Q: How can a small helical binder cover a site where greasy side chains lie beside acidic ones and stretches of loop? The target is a prophage protein from Clostridium, or possibly one domain of it.

Target: MALYKILTVKEMEYKLKLTTSATICIEDKLGCNILDPILEMSSSAPVDNKGNINMKKVNKIPIPSLKYLVTVLWGSLQKYHHGMTFDKTCNLVDEYIESGKTQMDLFEFITDLLTESGILGTPEEKTENLK

Starting minibinder: SEILNLLGRIVKQIYRIMHAAGDPRLKEFFRALIEGPLAGAPDETVDRVFELLAGDPNPPVSEIVRILEEAVN

Computed backbone of the complex, before any changes:
């Protein structure tokens, strides 16, 4: 993984790094572990009375809230963008959505950031998956 | 089609984050995410998607979706 991840919004580049201090700040603001909202996705799935997920409700599988996604983004901006307040981060996400992105796109970006950061363990390496 | 694409995207991201975290519940969560929407999908479906991601953690989502579509037909 590079030392930081790039988010491009309307041709502006933002450097992101999920440092230890960023993670602590994010968890303080969330009131929970940074992975908890992701791990709760399977327990929040729309289920019938027997615990089976109804196919007609698959589009209701809860991805983490905008609060969660923006909070992680906000924390990861702090190292390289000192004036980036939470409100400014909300505005950045507004611009991201205005450019044609969705909450699902943001979820994928944030989970990539978490995976690539190294705070969860060994970063994923594409070149080491040999058969 | 759109629903299975959404599921495939979610499944891919969950595998990647839980694998990176080393969470021992990875296959259990993975099974719950797939079997619920597919109403008793065969264990083979979950195993096929799991093995695909274990071999290439960043496959095209279309490869995941193809396996899921076979399970609903």
């Amino acid at each position: 993984m590079a030392l930081y991840k790039i988010l491009t919004v309307k041709e502006m580049e933002y450097k992101l790094k999920l440092t230890t201090s960023a993670t602590i700040c994010i968890e303080d603001k969330l009131g929970c572990n940074i992975l908890d909202p992701i791990l709760e996705m399977s327990s929040s799935a729309p289920v019938d009375n027997k615990g089976n997920i109804n196919m007609k409700k698959v589009n209701k599988i809860p991805i983490p809230s905008l609060k969660y996604l923006v909070t992680v983004l906000w924390g990861s901006l702090q190292k390289y963008h000192h004036g980036m307040t939470f409100d400014k981060t909300c505005n950045l996400v507004d611009e991201y959505i205005e450019s044609g992105k969705t909450q699902m796109d943001l979820f994928e970006f944030i989970t990539d950031l978490l995976t690539e950061s190294g705070i969860l363990g060994t970063p994923e390496e594409k070149t080491e998956n040999l058969k | 089609s759109e629903i299975l694409n959404l599921l495939g995207r979610i499944v891919k991201q969950i595998y990647r984050i839980m694998h990176a975290a080393g969470d021992p519940r990875l296959k259990e969560f993975f099974r719950a995410l797939i079997e619920g929407p597919l109403a008793g999908a065969p264990d083979e479906t979950v195993d096929r998607v799991f093995e695909l991601l274990a071999g290439d953690p960043n496959p095209p989502v279309s490869e995941i979706v193809r396996i899921l579509e076979e399970a609903v037909n």

A: It has to bury the nonpolar surface while giving polar groups suitable partners. The structures here are computed, and every effect on binding is a model's judgment of the interface rather than a measurement.

Q: What does the binder substitution L38->A do?

A: L38, in the binder's second helix, has no consistent contact with the target. The prediction is essentially unchanged. Alanine makes no steady contact either, and the starting design remains the running best.

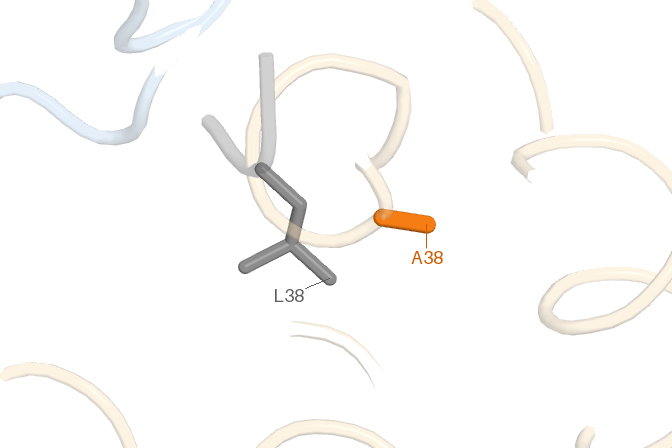
L38->A, with no target residue near enough to draw; close-ups show the old side chain in gray, the new one in orange and target residues in blue. In every panel, a dashed line is a polar contact in that particular model; the text follows the consensus of the predictions, so the two can differ.

Q: And I17->L, in the first helix?

A: I17 only grazes the target's L35, I38, T111, T115 and L120. Leucine comes out ahead in the prediction and is kept. It settles against target L35, I38 and L114, although binder L33 loses contact with target S42. Moving the branch farther from the backbone probably suits this nonpolar hollow.

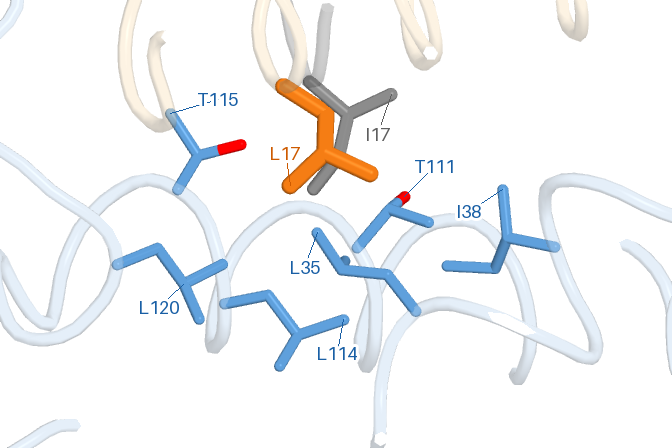
I17->L among target L35, I38, T111, L114, T115 and L120.

Q: What about D23->I?

A: D23, in the loop after the binder's first helix, brushes target L35. The variant comes out level and is not kept. The binder shifts, with isoleucine just reaching target L39. Packing gained on target M41 and F107 may offset the contact lost between binder A20 and target T115.

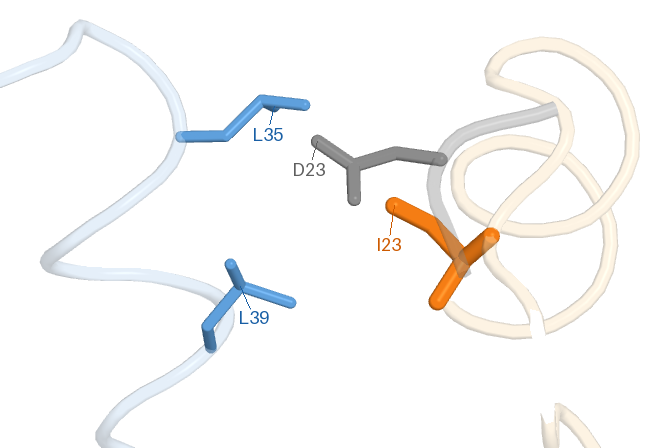
D23->I near target L35 and L39.

Q: How does L17->Q fare?

A: L17 rests against target L35, I38 and L114. Glutamine is predicted to impair binding severely, so leucine stays. The model cannot place this variant reliably, leaving no contacts to interpret, but burying a polar amide among hydrocarbon side chains is probably costly.

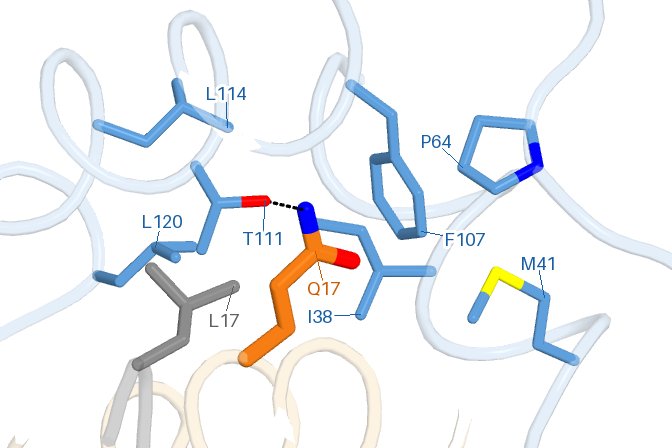
L17->Q with target residues including I38, M41, F107 and L114.

Q: And the shorter amide, L17->N?

A: This step replaces the same leucine, with the same nonpolar partners. It falls far behind the running best in the prediction, again without a trustworthy arrangement. Asparagine resembles leucine in size and branching, which points to polarity as the problem.

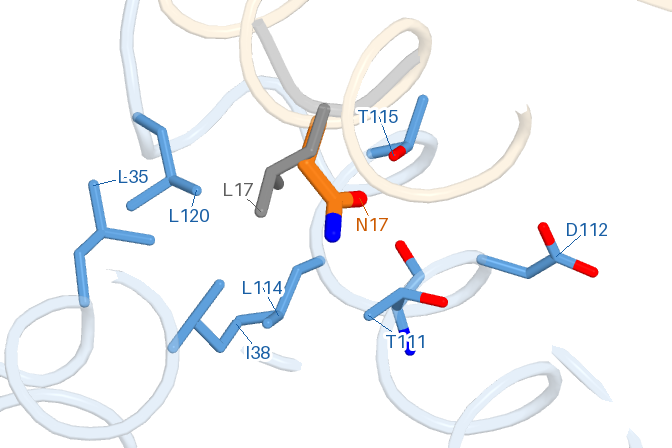
L17->N laid onto the earlier design's pose, with target residues including L35, I38 and L114.

Q: What happens with G40->Q?

A: G40 lies in a binder loop with no regular partner on the target. Predicted binding is about the same, and glycine stays. Glutamine finds no lasting contact despite its reach.

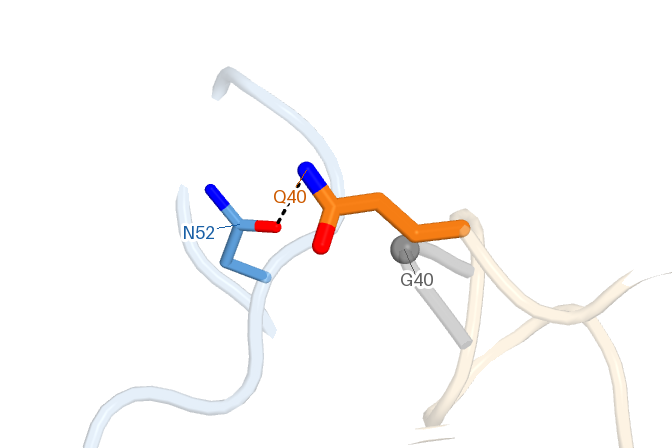
G40->Q near target N52.

Q: What does G22->T do?

A: G22, just past the binder's first helix, makes no steady target contact. Threonine is predicted to improve binding and joins the running best. Its backbone hydrogen-bonds to that of target L120, and it lies against target G121. The binder shifts, bringing its L17 onto target T115 and L120, and its A20 onto target L120. Being less flexible than glycine, threonine may hold the loop in a shape suited to this pairing.

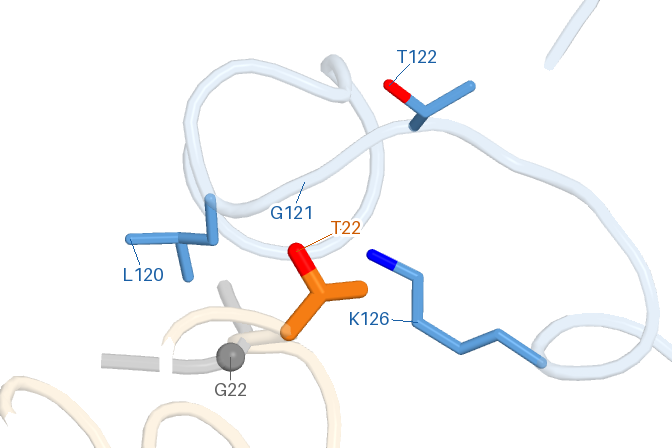
G22->T beside target L120, G121, T122 and K126.

Q: How about H19->R?

A: H19, on the binder's first helix, only skims target K126. The prediction hardly moves, so histidine is retained. Arginine forms no stable contact, suggesting that this position contributes little.

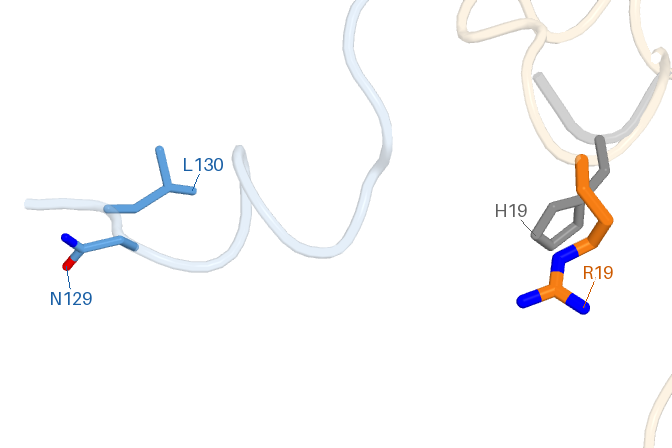
H19->R near target N129 and L130.

Q: And Q13->R?

A: Q13, midway along that helix, packs against target F107 and E108. It also hydrogen-bonds to the E108 backbone and to target T111 and D112. Arginine comes out far behind in the prediction and is dropped. It forms a salt bridge with D112 and still bonds to T111, but loses the backbone bond and the F107 contact. Binder R9 and L17 lose packing too. The longer side chain probably disrupts a close fit, which a favorable charge cannot make up for.

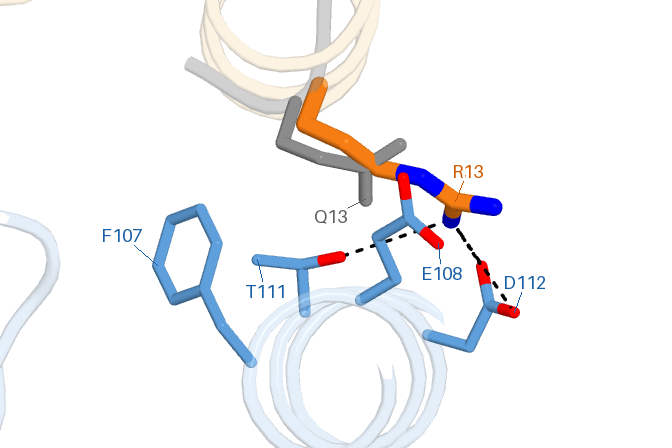
Q13->R with target F107, E108, T111 and D112.

Q: What comes of L6->R?

A: L6, early in the binder's first helix, leans on target M104. This step comes out ahead in the prediction and is carried forward. Arginine keeps that contact, reaches target N59 and hydrogen-bonds to the backbone of target I61. Binder L7 and P37 gain packing on target V58 and I61 respectively, while binder L33 leaves target I38. Arginine's stem seems to stand in for leucine while its tip adds a polar anchor.

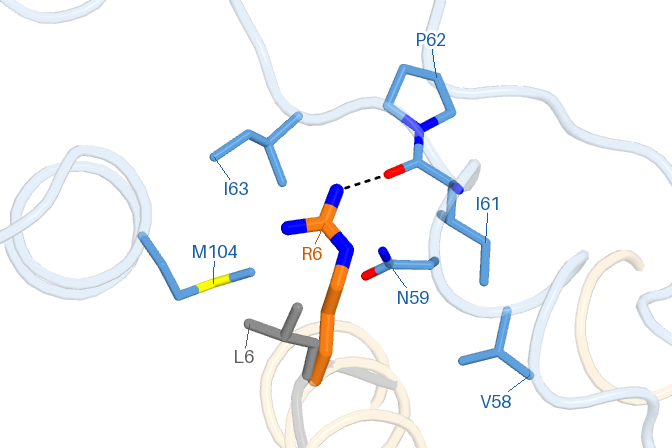
L6->R with target residues including N59, I61 and M104.

Q: What about trimming a side chain with I3->A?

A: I3, near the binder's amino terminus, touches target M55 and V58. The two designs are roughly tied in the prediction, and isoleucine stays. Alanine still reaches both residues, so the extra bulk appears dispensable.

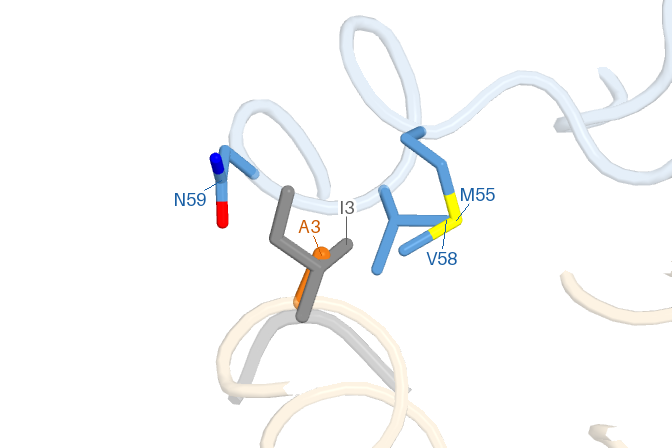
I3->A beside target M55, V58 and N59.

Q: And enlarging it with I3->W?

A: The comparison is again with isoleucine against target M55 and V58. Predicted binding shows no real change, and the running best stands. Tryptophan meets the same pair, and binder L33 regains target I38. This end of the helix seems tolerant of size.

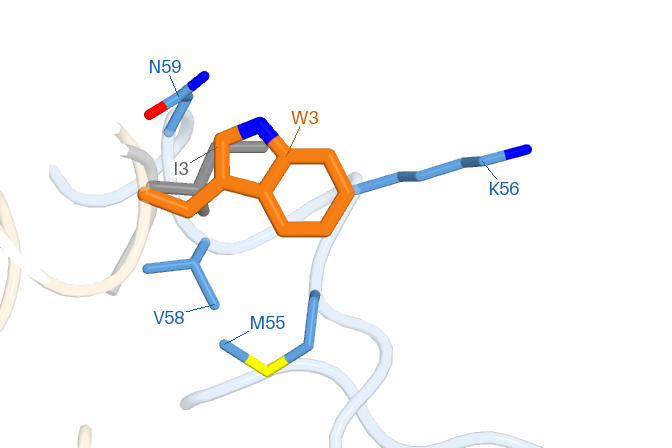
I3->W beside target M55, K56, V58 and N59.

Q: How does Q13->H compare?

A: Binder Q13 has its packing on target F107 and E108 and its hydrogen bonds to T111, D112 and the E108 backbone. Histidine is predicted to impair binding and is not adopted. It touches E108 and T111 but makes none of those bonds, probably because a rigid ring cannot put its polar atoms where the amide does.

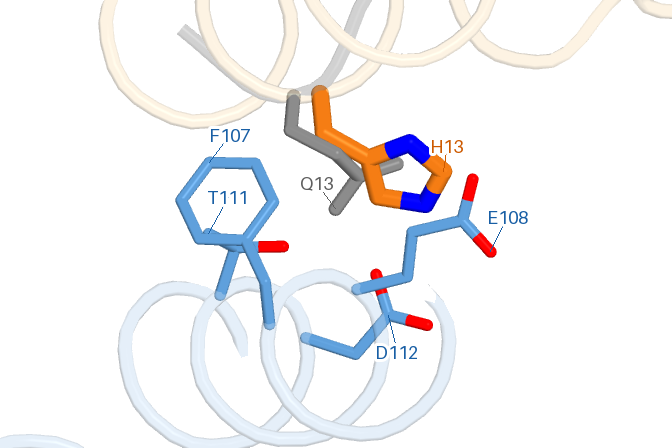
Q13->H with target F107, E108, T111 and D112.

Q: What is the effect of A41->F?

A: A41, in the loop beyond the binder's second helix, makes glancing contact with target G51. The prediction puts phenylalanine ahead, and it enters the running best. The ring lies against target I53, and binder I3 picks up target N59. The likely benefit is covering nonpolar surface that alanine cannot reach.

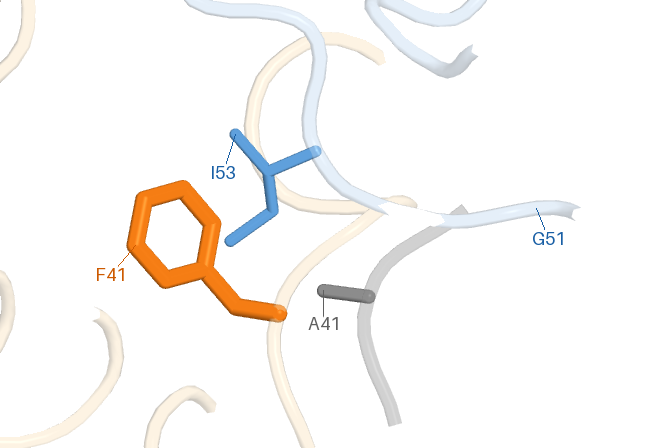
A41->F near target G51 and I53.

Q: And I10->F?

A: I10, in the binder's first helix, nestles among target I61, I63 and M104. The variant comes out behind in the prediction, so isoleucine remains. Phenylalanine contacts target M41 and I61 but gives up I63 and M104. Binder L7 and L33 gain packing, yet binder R6 loses target M104 and binder I14 loses target M41. The ring may be too bulky to sit where isoleucine does.

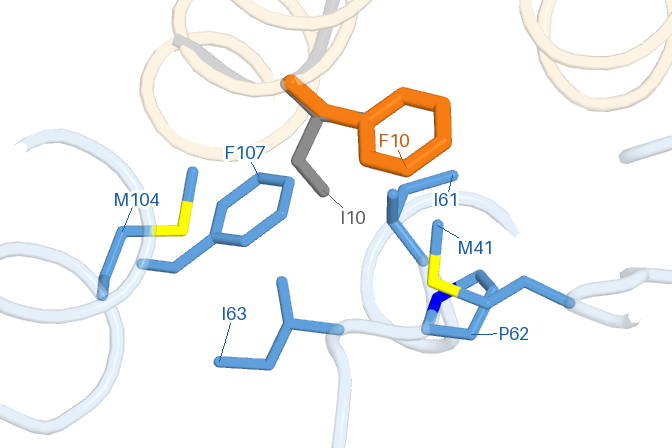
I10->F among target M41, I61, P62, I63, M104 and F107.

Q: What does H19->R do on the current running best?

A: Binder H19 now lightly touches target E124. The step is neutral in the prediction and is not kept. As before, arginine has no steady partner.

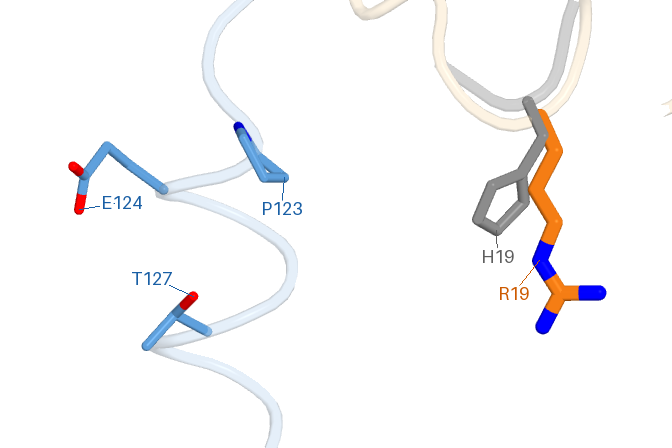
H19->R near target P123, E124 and T127.

Q: And the reversal R6->L?

A: Binder R6 now hydrogen-bonds to the backbone of target N59 and I61 and rests on target M104. Restoring leucine is predicted to impair binding, so arginine stays. Leucine keeps only the M104 contact, and binder I3, L7 and I14 each lose some packing. This supports the idea that the backbone bonds help seat the helix.

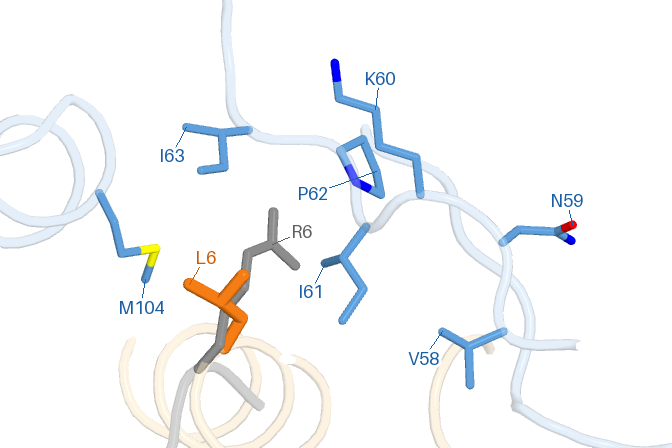
R6->L with target residues including N59, I61 and M104.

Q: Which design ranks highest overall?

A: The one carrying L6->R/I17->L/G22->T/A41->F, which comes out far ahead of the start in the prediction and has a confidently modelled interface.

Its sequence: SEILNRLGRIVKQIYRLMHAATDPRLKEFFRALIEGPLAGFPDETVDRVFELLAGDPNPPVSEIVRILEEAVN

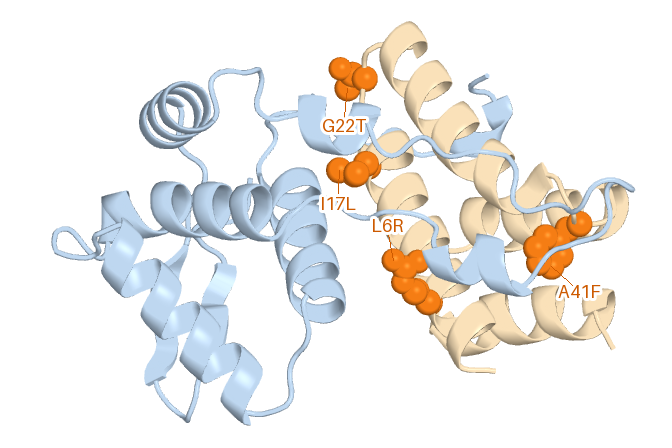
The whole final complex, with the target pale blue, the binder pale orange and side chains that differ from the start as orange spheres.

Q: What does this target want from a binder?

A: The predictions favor an interface carried mainly by the binder's first helix. It needs aliphatic side chains of suitable shape: isoleucine at 10, against target I61, I63 and M104, and leucine at 17, by target I38 and L114. Its preferred polar anchors are glutamine at 13 and arginine at 6, both hydrogen-bonded to the target's backbone. Binder R9 and R16 pair with the target's acidic D105, E108 and D112, though no substitution tests them. In the binder's loops, the predictions favor threonine at 22 beside target L120 and phenylalanine at 41 on target I53.

They argue against polar amides at binder position 17, phenylalanine at 10, and arginine or histidine at 13. The substitutions tried at 3, 19, 23, 38 and 40 make little difference to predicted binding.